The target is the Roadblock/LAMTOR2 domain-containing protein.

Target sequence: MSFREILEGFHAKDPAVRGGALAGADGLAVAEWSAVPEAQDLGALCAEMAQFFKESGRIARENGLGECSEVFLAGDRGQIYFRRVTGDYFLLLVADPGAVPGKCRFLLRRGAFRAREML

Starting binder sequence: MDEELLKAAYQIESQFRNALDKILRENGIDPDGEDSKELFEKVKKLYEKYGEDNILVRALYIIYKDDYEADQ

Here is the predicted structure of the unmutated complex.
């Protein structure tokens, strides 16, 4: 199984998922996949989310939460799910506004475990 | 499958993840296991034993059945 297959699998299991990416803390995507590539710049999103990864980690540690494991960003036009894979990598899942959060979180958790084994 | 039931099962997983993981691990099931078929078969056996009286086991069955069927 490849990183791209993990990401494509999110959409295959839930059509409300638009796409995803696996990226390093430096903001560089290791892999990305989108059902709507013309409408999404996942590379730019990875770069922006890398700054968020660093800051959310700092906030969690400084406030006694330990490591930040996951974050959910719900907008009126879409959702972004973020999950830490390792200290150096994170996984993103981008979904339609009507996506079921529990399922997106489930898919992302399973994908993060698979990605961790391959890294 | 009933969409409301499936949504409820995933919501249960989302809110009670640590309890669900504990149930699986205490029964020798790795929730981060290799593939959806293997996990579903193991969870199905757990469901056959406890599913009548345990809403968390029923949620596990629904979720892992859905995950397996999506891979077909």

All structures here, and all verdicts on whether binding rises, falls or holds, are computed rather than measured.

## Variant 1

Problem: Is the binder variant Y10W, S14D, D32L, D66L a gain or a loss for binding?

Solution: A predicted loss. Neither it nor the starting binder can be placed reliably on the target, so contacts offer no explanation. The start remains the reference, the best design so far, on which each new variant is built.

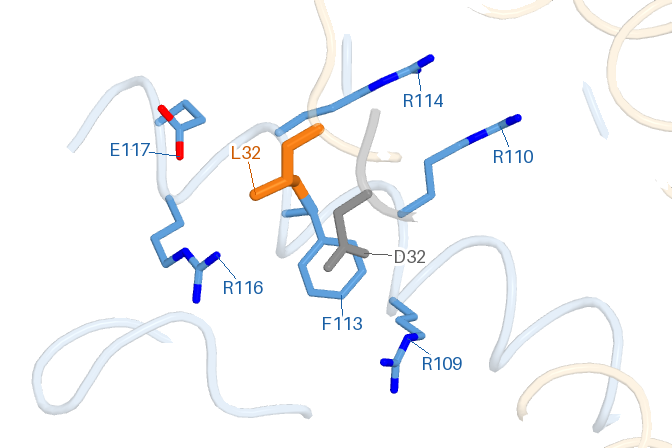
D32L near target R109, R110, F113 and R116, with the old side chain gray, the new one orange and target residues blue. Dashes in these pictures mark polar contacts in a single prediction; the description keeps to bonds found in a majority of the models.

## Variant 2

Problem: If Y10R, E34L, D71I were built, would it beat the reference?

Solution: Probably not; it is predicted to fall short. The binder becomes more positive, but its placement stays uncertain and the cause is unclear.

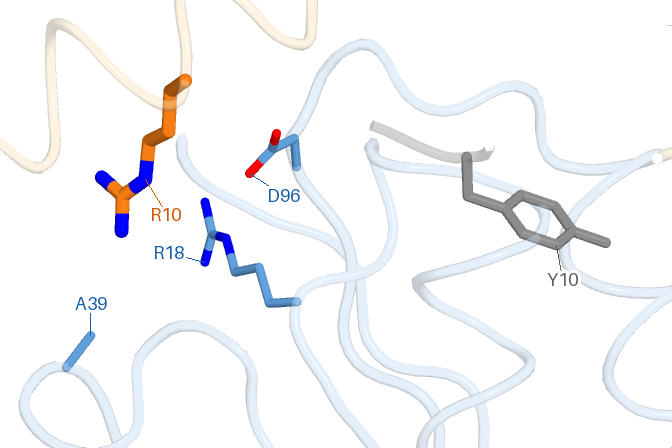
Y10R near target R18, A39 and D96, with the old binder laid onto the new pose.

## Variant 3

Problem: How does binding fare with K7N, D32E, E34D and D67L?

Solution: Predicted binding is impaired. The two loop substitutions keep their charge and the two helix substitutions lose theirs, but there is no dependable pose to interpret.

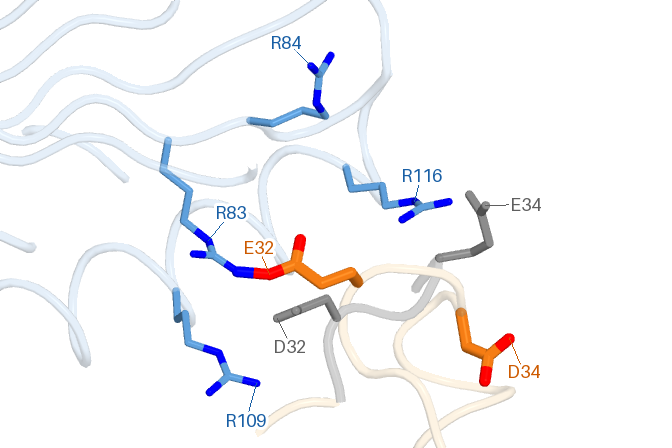
D32E and E34D near target R83, R84, R109 and R116, with the old binder laid onto the new pose.

## Variant 4

Problem: Would you call D32E, E34D, D67I a gain or a loss?

Solution: A loss, as computed. The same loop pair now accompanies isoleucine in the binder's third helix, again without a settled binding mode.

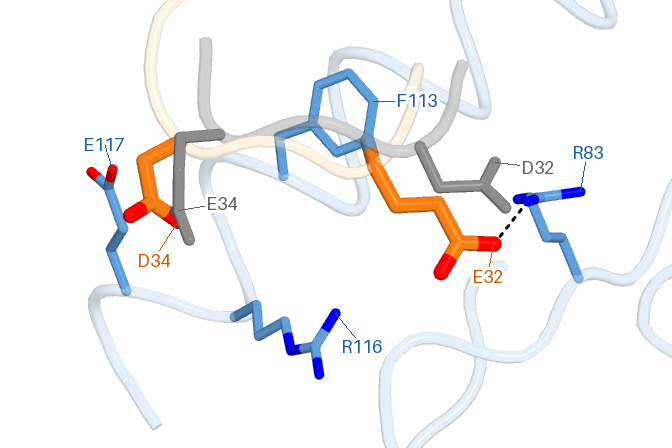
D32E and E34D near target R83, F113, R116 and E117, with the old binder laid onto the new pose.

## Variant 5

Problem: Would a binder with R17H, L39Y and D71Q outdo the reference?

Solution: Probably not; weaker binding is expected. One substitution in each helix leaves the interface unresolved, and the start is still the reference.

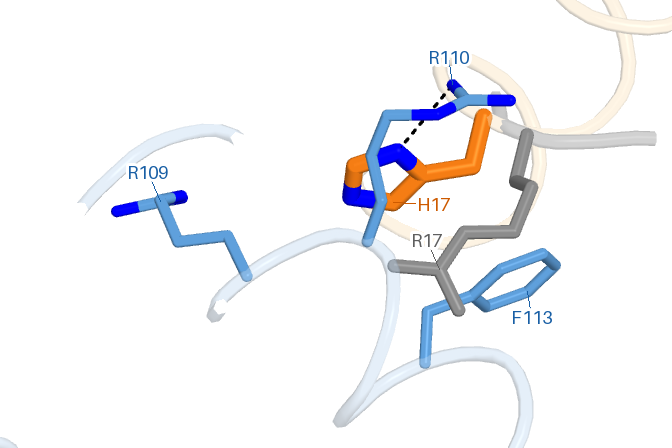
R17H near target R109, R110 and F113, with the old binder laid onto the new pose.

## Variant 6

Problem: What does Y10F alone do to binding?

Solution: Predicted binding improves. A credible pose emerges, with F10 in the binder's first helix resting against target K103 and F106. Only a hydroxyl is removed, which suggests that the lysine's hydrocarbon stem and the neighbouring aromatic ring prefer a nonpolar partner. This becomes the reference.

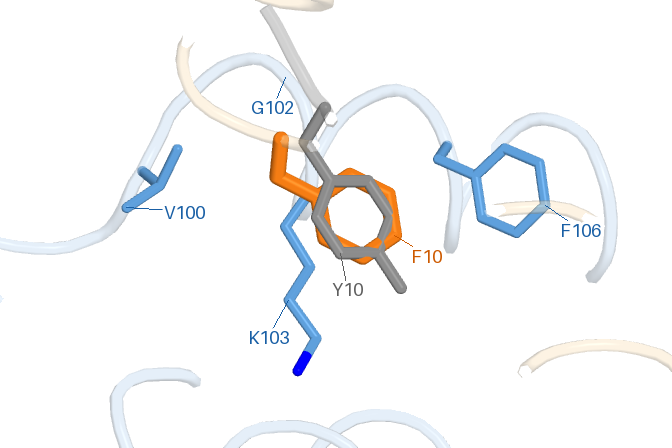
Y10F beside target V100, G102, K103 and F106.

## Variant 7

Problem: Do F10N, Q11D, P31Y and D67Y add up to a gain or a loss?

Solution: A large predicted loss, with no reliable pose. In the reference, all four binder residues meet the target: F10 at K103 and F106, Q11 at V100, P31 at R109 and R110, and D67 through salt bridges to R110 and R114. Losing the ring or the acid could be costly, but neither is tested alone.

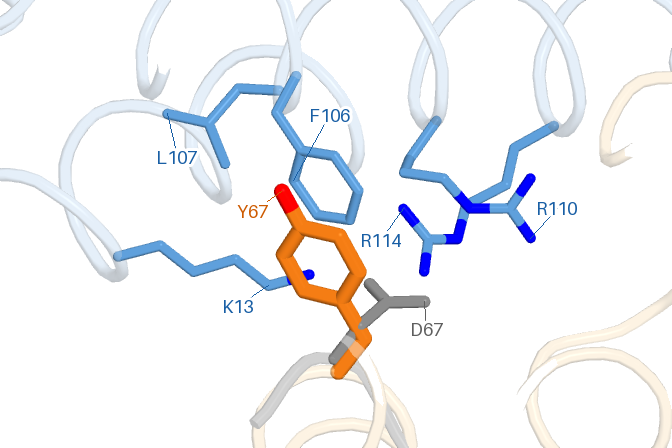
D67Y near target F106, R110 and R114, with the variant laid onto the earlier design's pose.

## Variant 8

Problem: Assuming Q15I, F16H, D71E were made, would it beat the reference?

Solution: Most likely, and by a wide predicted margin. Binder positions 15 and 16 have no lasting target contact before or after. In the third helix, E71 keeps the salt bridge to target R114 and now also lies against it, plausibly through its longer reach. The credit cannot be divided, and all three carry forward.

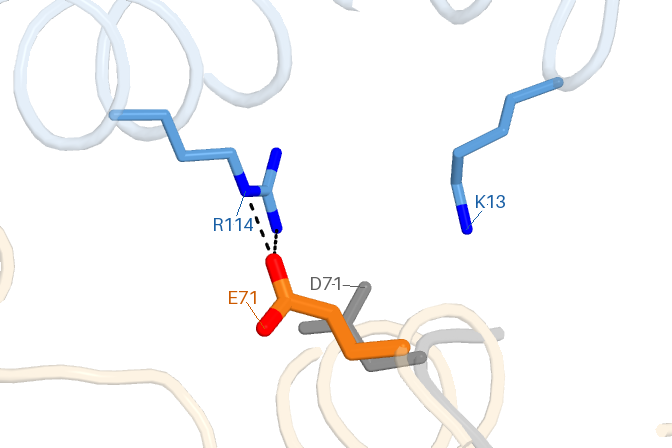
D71E beside target K13 and R114.

## Variant 9

Problem: How would you characterise the effect of E13H?

Solution: Predicted binding is severely impaired. In the first helix, H13 retains the glutamate's contact with target G102, adds a hydrogen bond to its backbone and reaches target F106. These added contacts do not explain the decline, and the substitution is dropped.

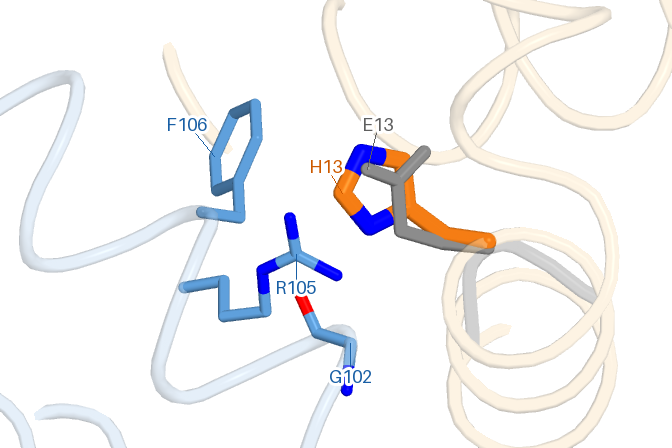
E13H beside target G102, R105 and F106.

## Variant 10

Problem: Is the pair D35Q, S36N a gain or a loss?

Solution: A modelled loss. Binder D35 sits against target F113, whereas Q35 only grazes target F106 and R110, and position 36 loses its faint contacts. Binder E34 takes over at F113 and binder D67 pairs with target K13, but the loop gives up backbone hydrogen bonds to target R110 and some packing against R109. That loosening may outweigh the additions.

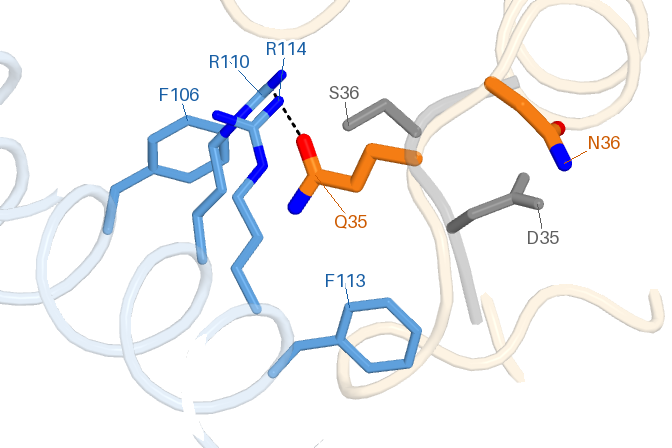
D35Q and S36N near target F106, R110, F113 and R114.

## Variant 11

Problem: Would E13L, R17G, E34M, A70D bind better than the reference?

Solution: Most likely, the prediction says. Binder L13 extends from target G102 onto F106, a plausible home for leucine. R17G removes a salt bridge to target E70, but also a like-charge contact with target R105. Binder M34 keeps the backbone hydrogen bond to target R110, and binder position 70 still only brushes target K13. All four enter the reference, their separate effects unknown.

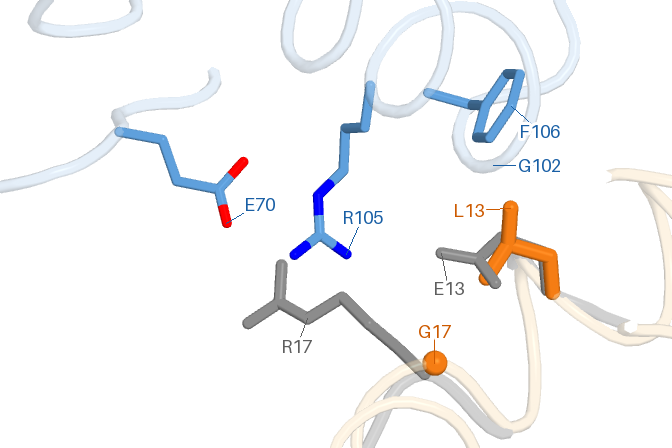
R17G and E13L near target E70, G102, R105 and F106.

## Variant 12

Problem: In your view, is S14F, P31Y, D32L, E71Y a gain or a loss?

Solution: A heavy predicted loss, and the pose becomes uncertain. The reference uses S14 to hydrogen-bond to the backbone of target G102, P31 to rest on target R109, D32 to pair with target R83 and R109, and E71 to pair with target R114. Bulky, uncharged replacements probably suit these mostly polar sites poorly.

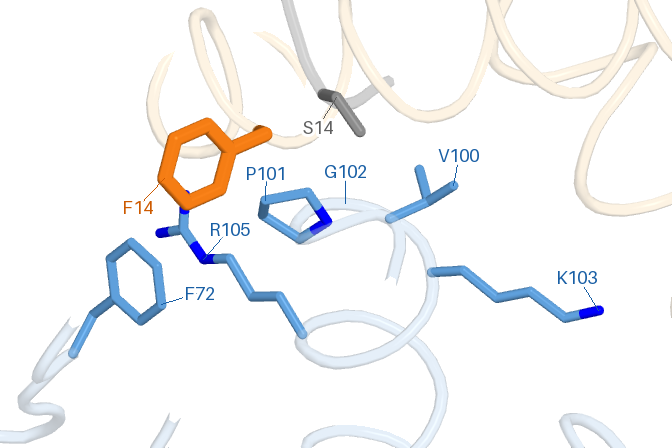
S14F near target F72, P101, G102 and R105.

## Variant 13

Problem: What is the binding outcome of R58K?

Solution: Predicted binding is essentially unchanged. This third-helix position stays positive and makes no sustained target contact with either residue. The reference keeps R58.

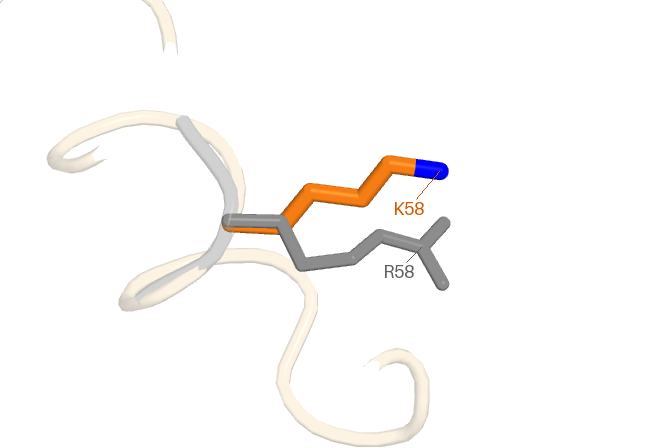
R58K, with no target residue close enough to draw.

## Variant 14

Problem: If built, would F10H, S36Q, L39K, D70E surpass the reference?

Solution: Probably not; it is predicted to fall far short and has no trustworthy pose. H10 brings polarity where F10 met target K103 and F106. In the second helix, S36Q replaces a hydrogen-bond partner of target R110, and L39K adds positive charge near that arginine. Binder D70 had only skimmed target K13. Any of these could contribute.

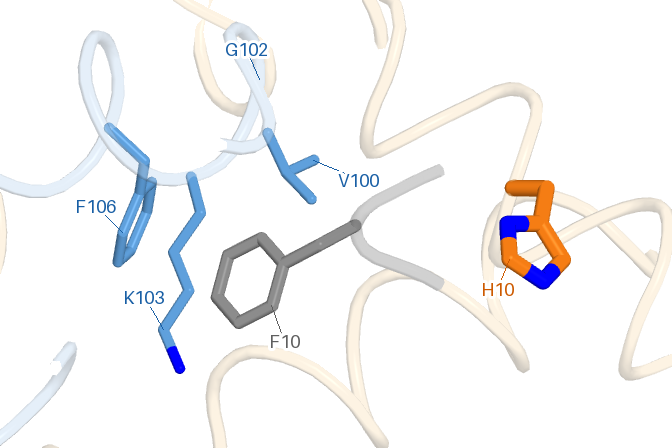
F10H near target V100, G102, K103 and F106, with the variant laid onto the earlier design's pose.

## Variant 15

Problem: How does binding respond to K7H, Y50F, E52D and N54H?

Solution: It is predicted to improve. Binder H7 gains a glancing contact with target V100, and binder D70 settles against target K13. The other three substituted positions have no persistent target contact, so the interface explains little. All four are kept.

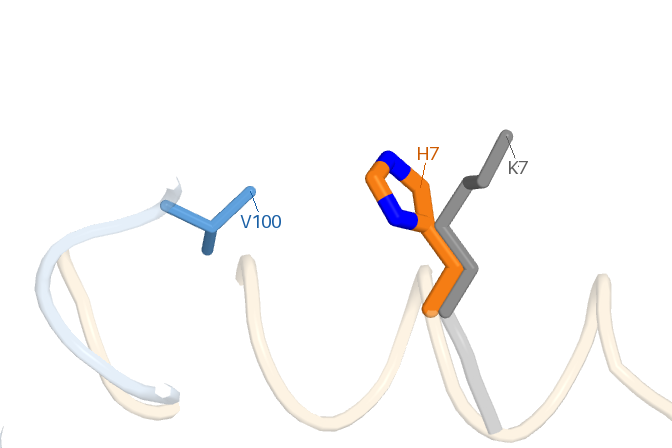
K7H near target V100.

## Variant 16

Problem: Is F10W, Q11E, L13Q a gain or a loss?

Solution: A computed loss. Binder W10 still meets target K103 and F106, but E11 hardly reaches target V100, and Q13 keeps target G102 while losing F106. Binder D67 also stops packing against target R110. Greater polarity at 11 and 13 may suit this nonpolar patch poorly, though the larger ring could matter too.

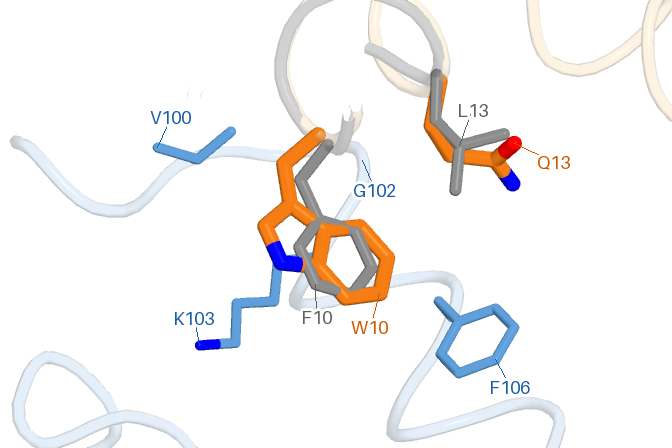
F10W and L13Q beside target V100, G102, K103 and F106.

## Variant 17

Problem: Would Q11I with L20M beat the reference?

Solution: Most likely; stronger binding is predicted. Like the glutamine, binder I11 lies against target V100, and its branched hydrocarbon is plausibly the better match. M20, like L20, has no stable target contact. The gain comes although binder S36 loses its hydrogen bond to target R110 and binder R25 nears the like-charged target R109. Both substitutions are kept.

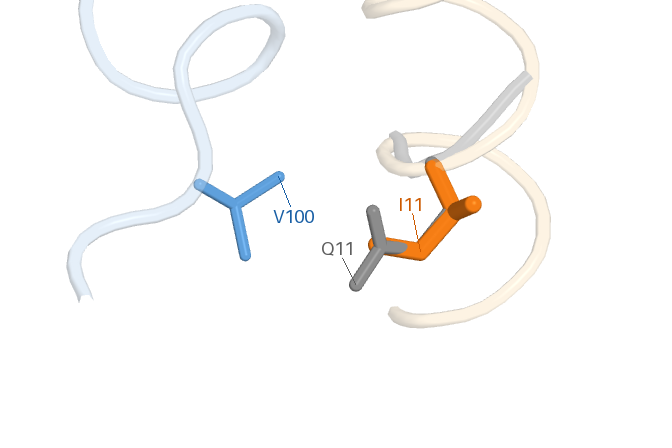
Q11I beside target V100.

## What the target wants

Variant 17 is the best design overall, with a confidently modelled interface and far better predicted binding than the start.

Final binder sequence: MDEELLHAAFIILSIHGNAMDKILRENGIDPDGMDSKELFEKVKKLYEKFGDDHILVRALYIIYKDDYEDEQ

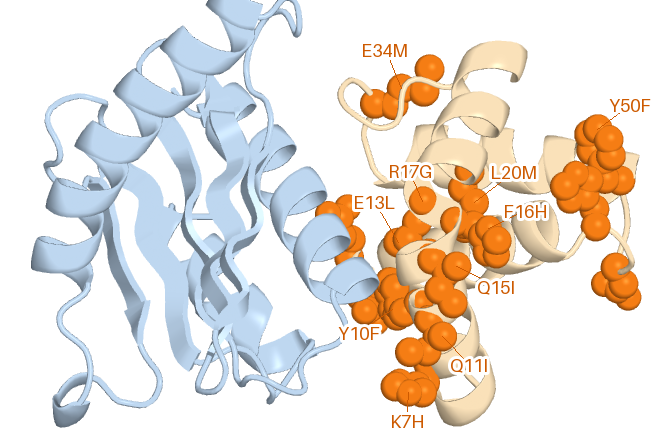
The final complex, with the target pale blue, the binder pale orange and side chains that differ from the start as orange spheres.

The predictions favor nonpolar side chains against target V100, G102, K103 and F106. Phenylalanine at binder position 10 has the clearest support, since it was tested alone, while I11 and L13 arrive alongside other substitutions. Binder I63 and Y64 also cover target F106, and the small, polar S14 bonds to the backbone of target G102.

Beside this patch, they favor acids facing the target's arginines: binder D21 with R109, D32 with R83 and R109, D67 with R110 and R114, and E71 with R114. The binder's loop adds backbone hydrogen bonds from P31 and M34 to target R110 and from D32 to target R116, and it sets D35 against target F113.

They disfavor histidine at binder position 13. On the weaker evidence of combined substitutions, they also argue against polar residues at 10, bulk at 14 and 31, changing D35 and S36 together, and removing the acids at 32, 67 and 71.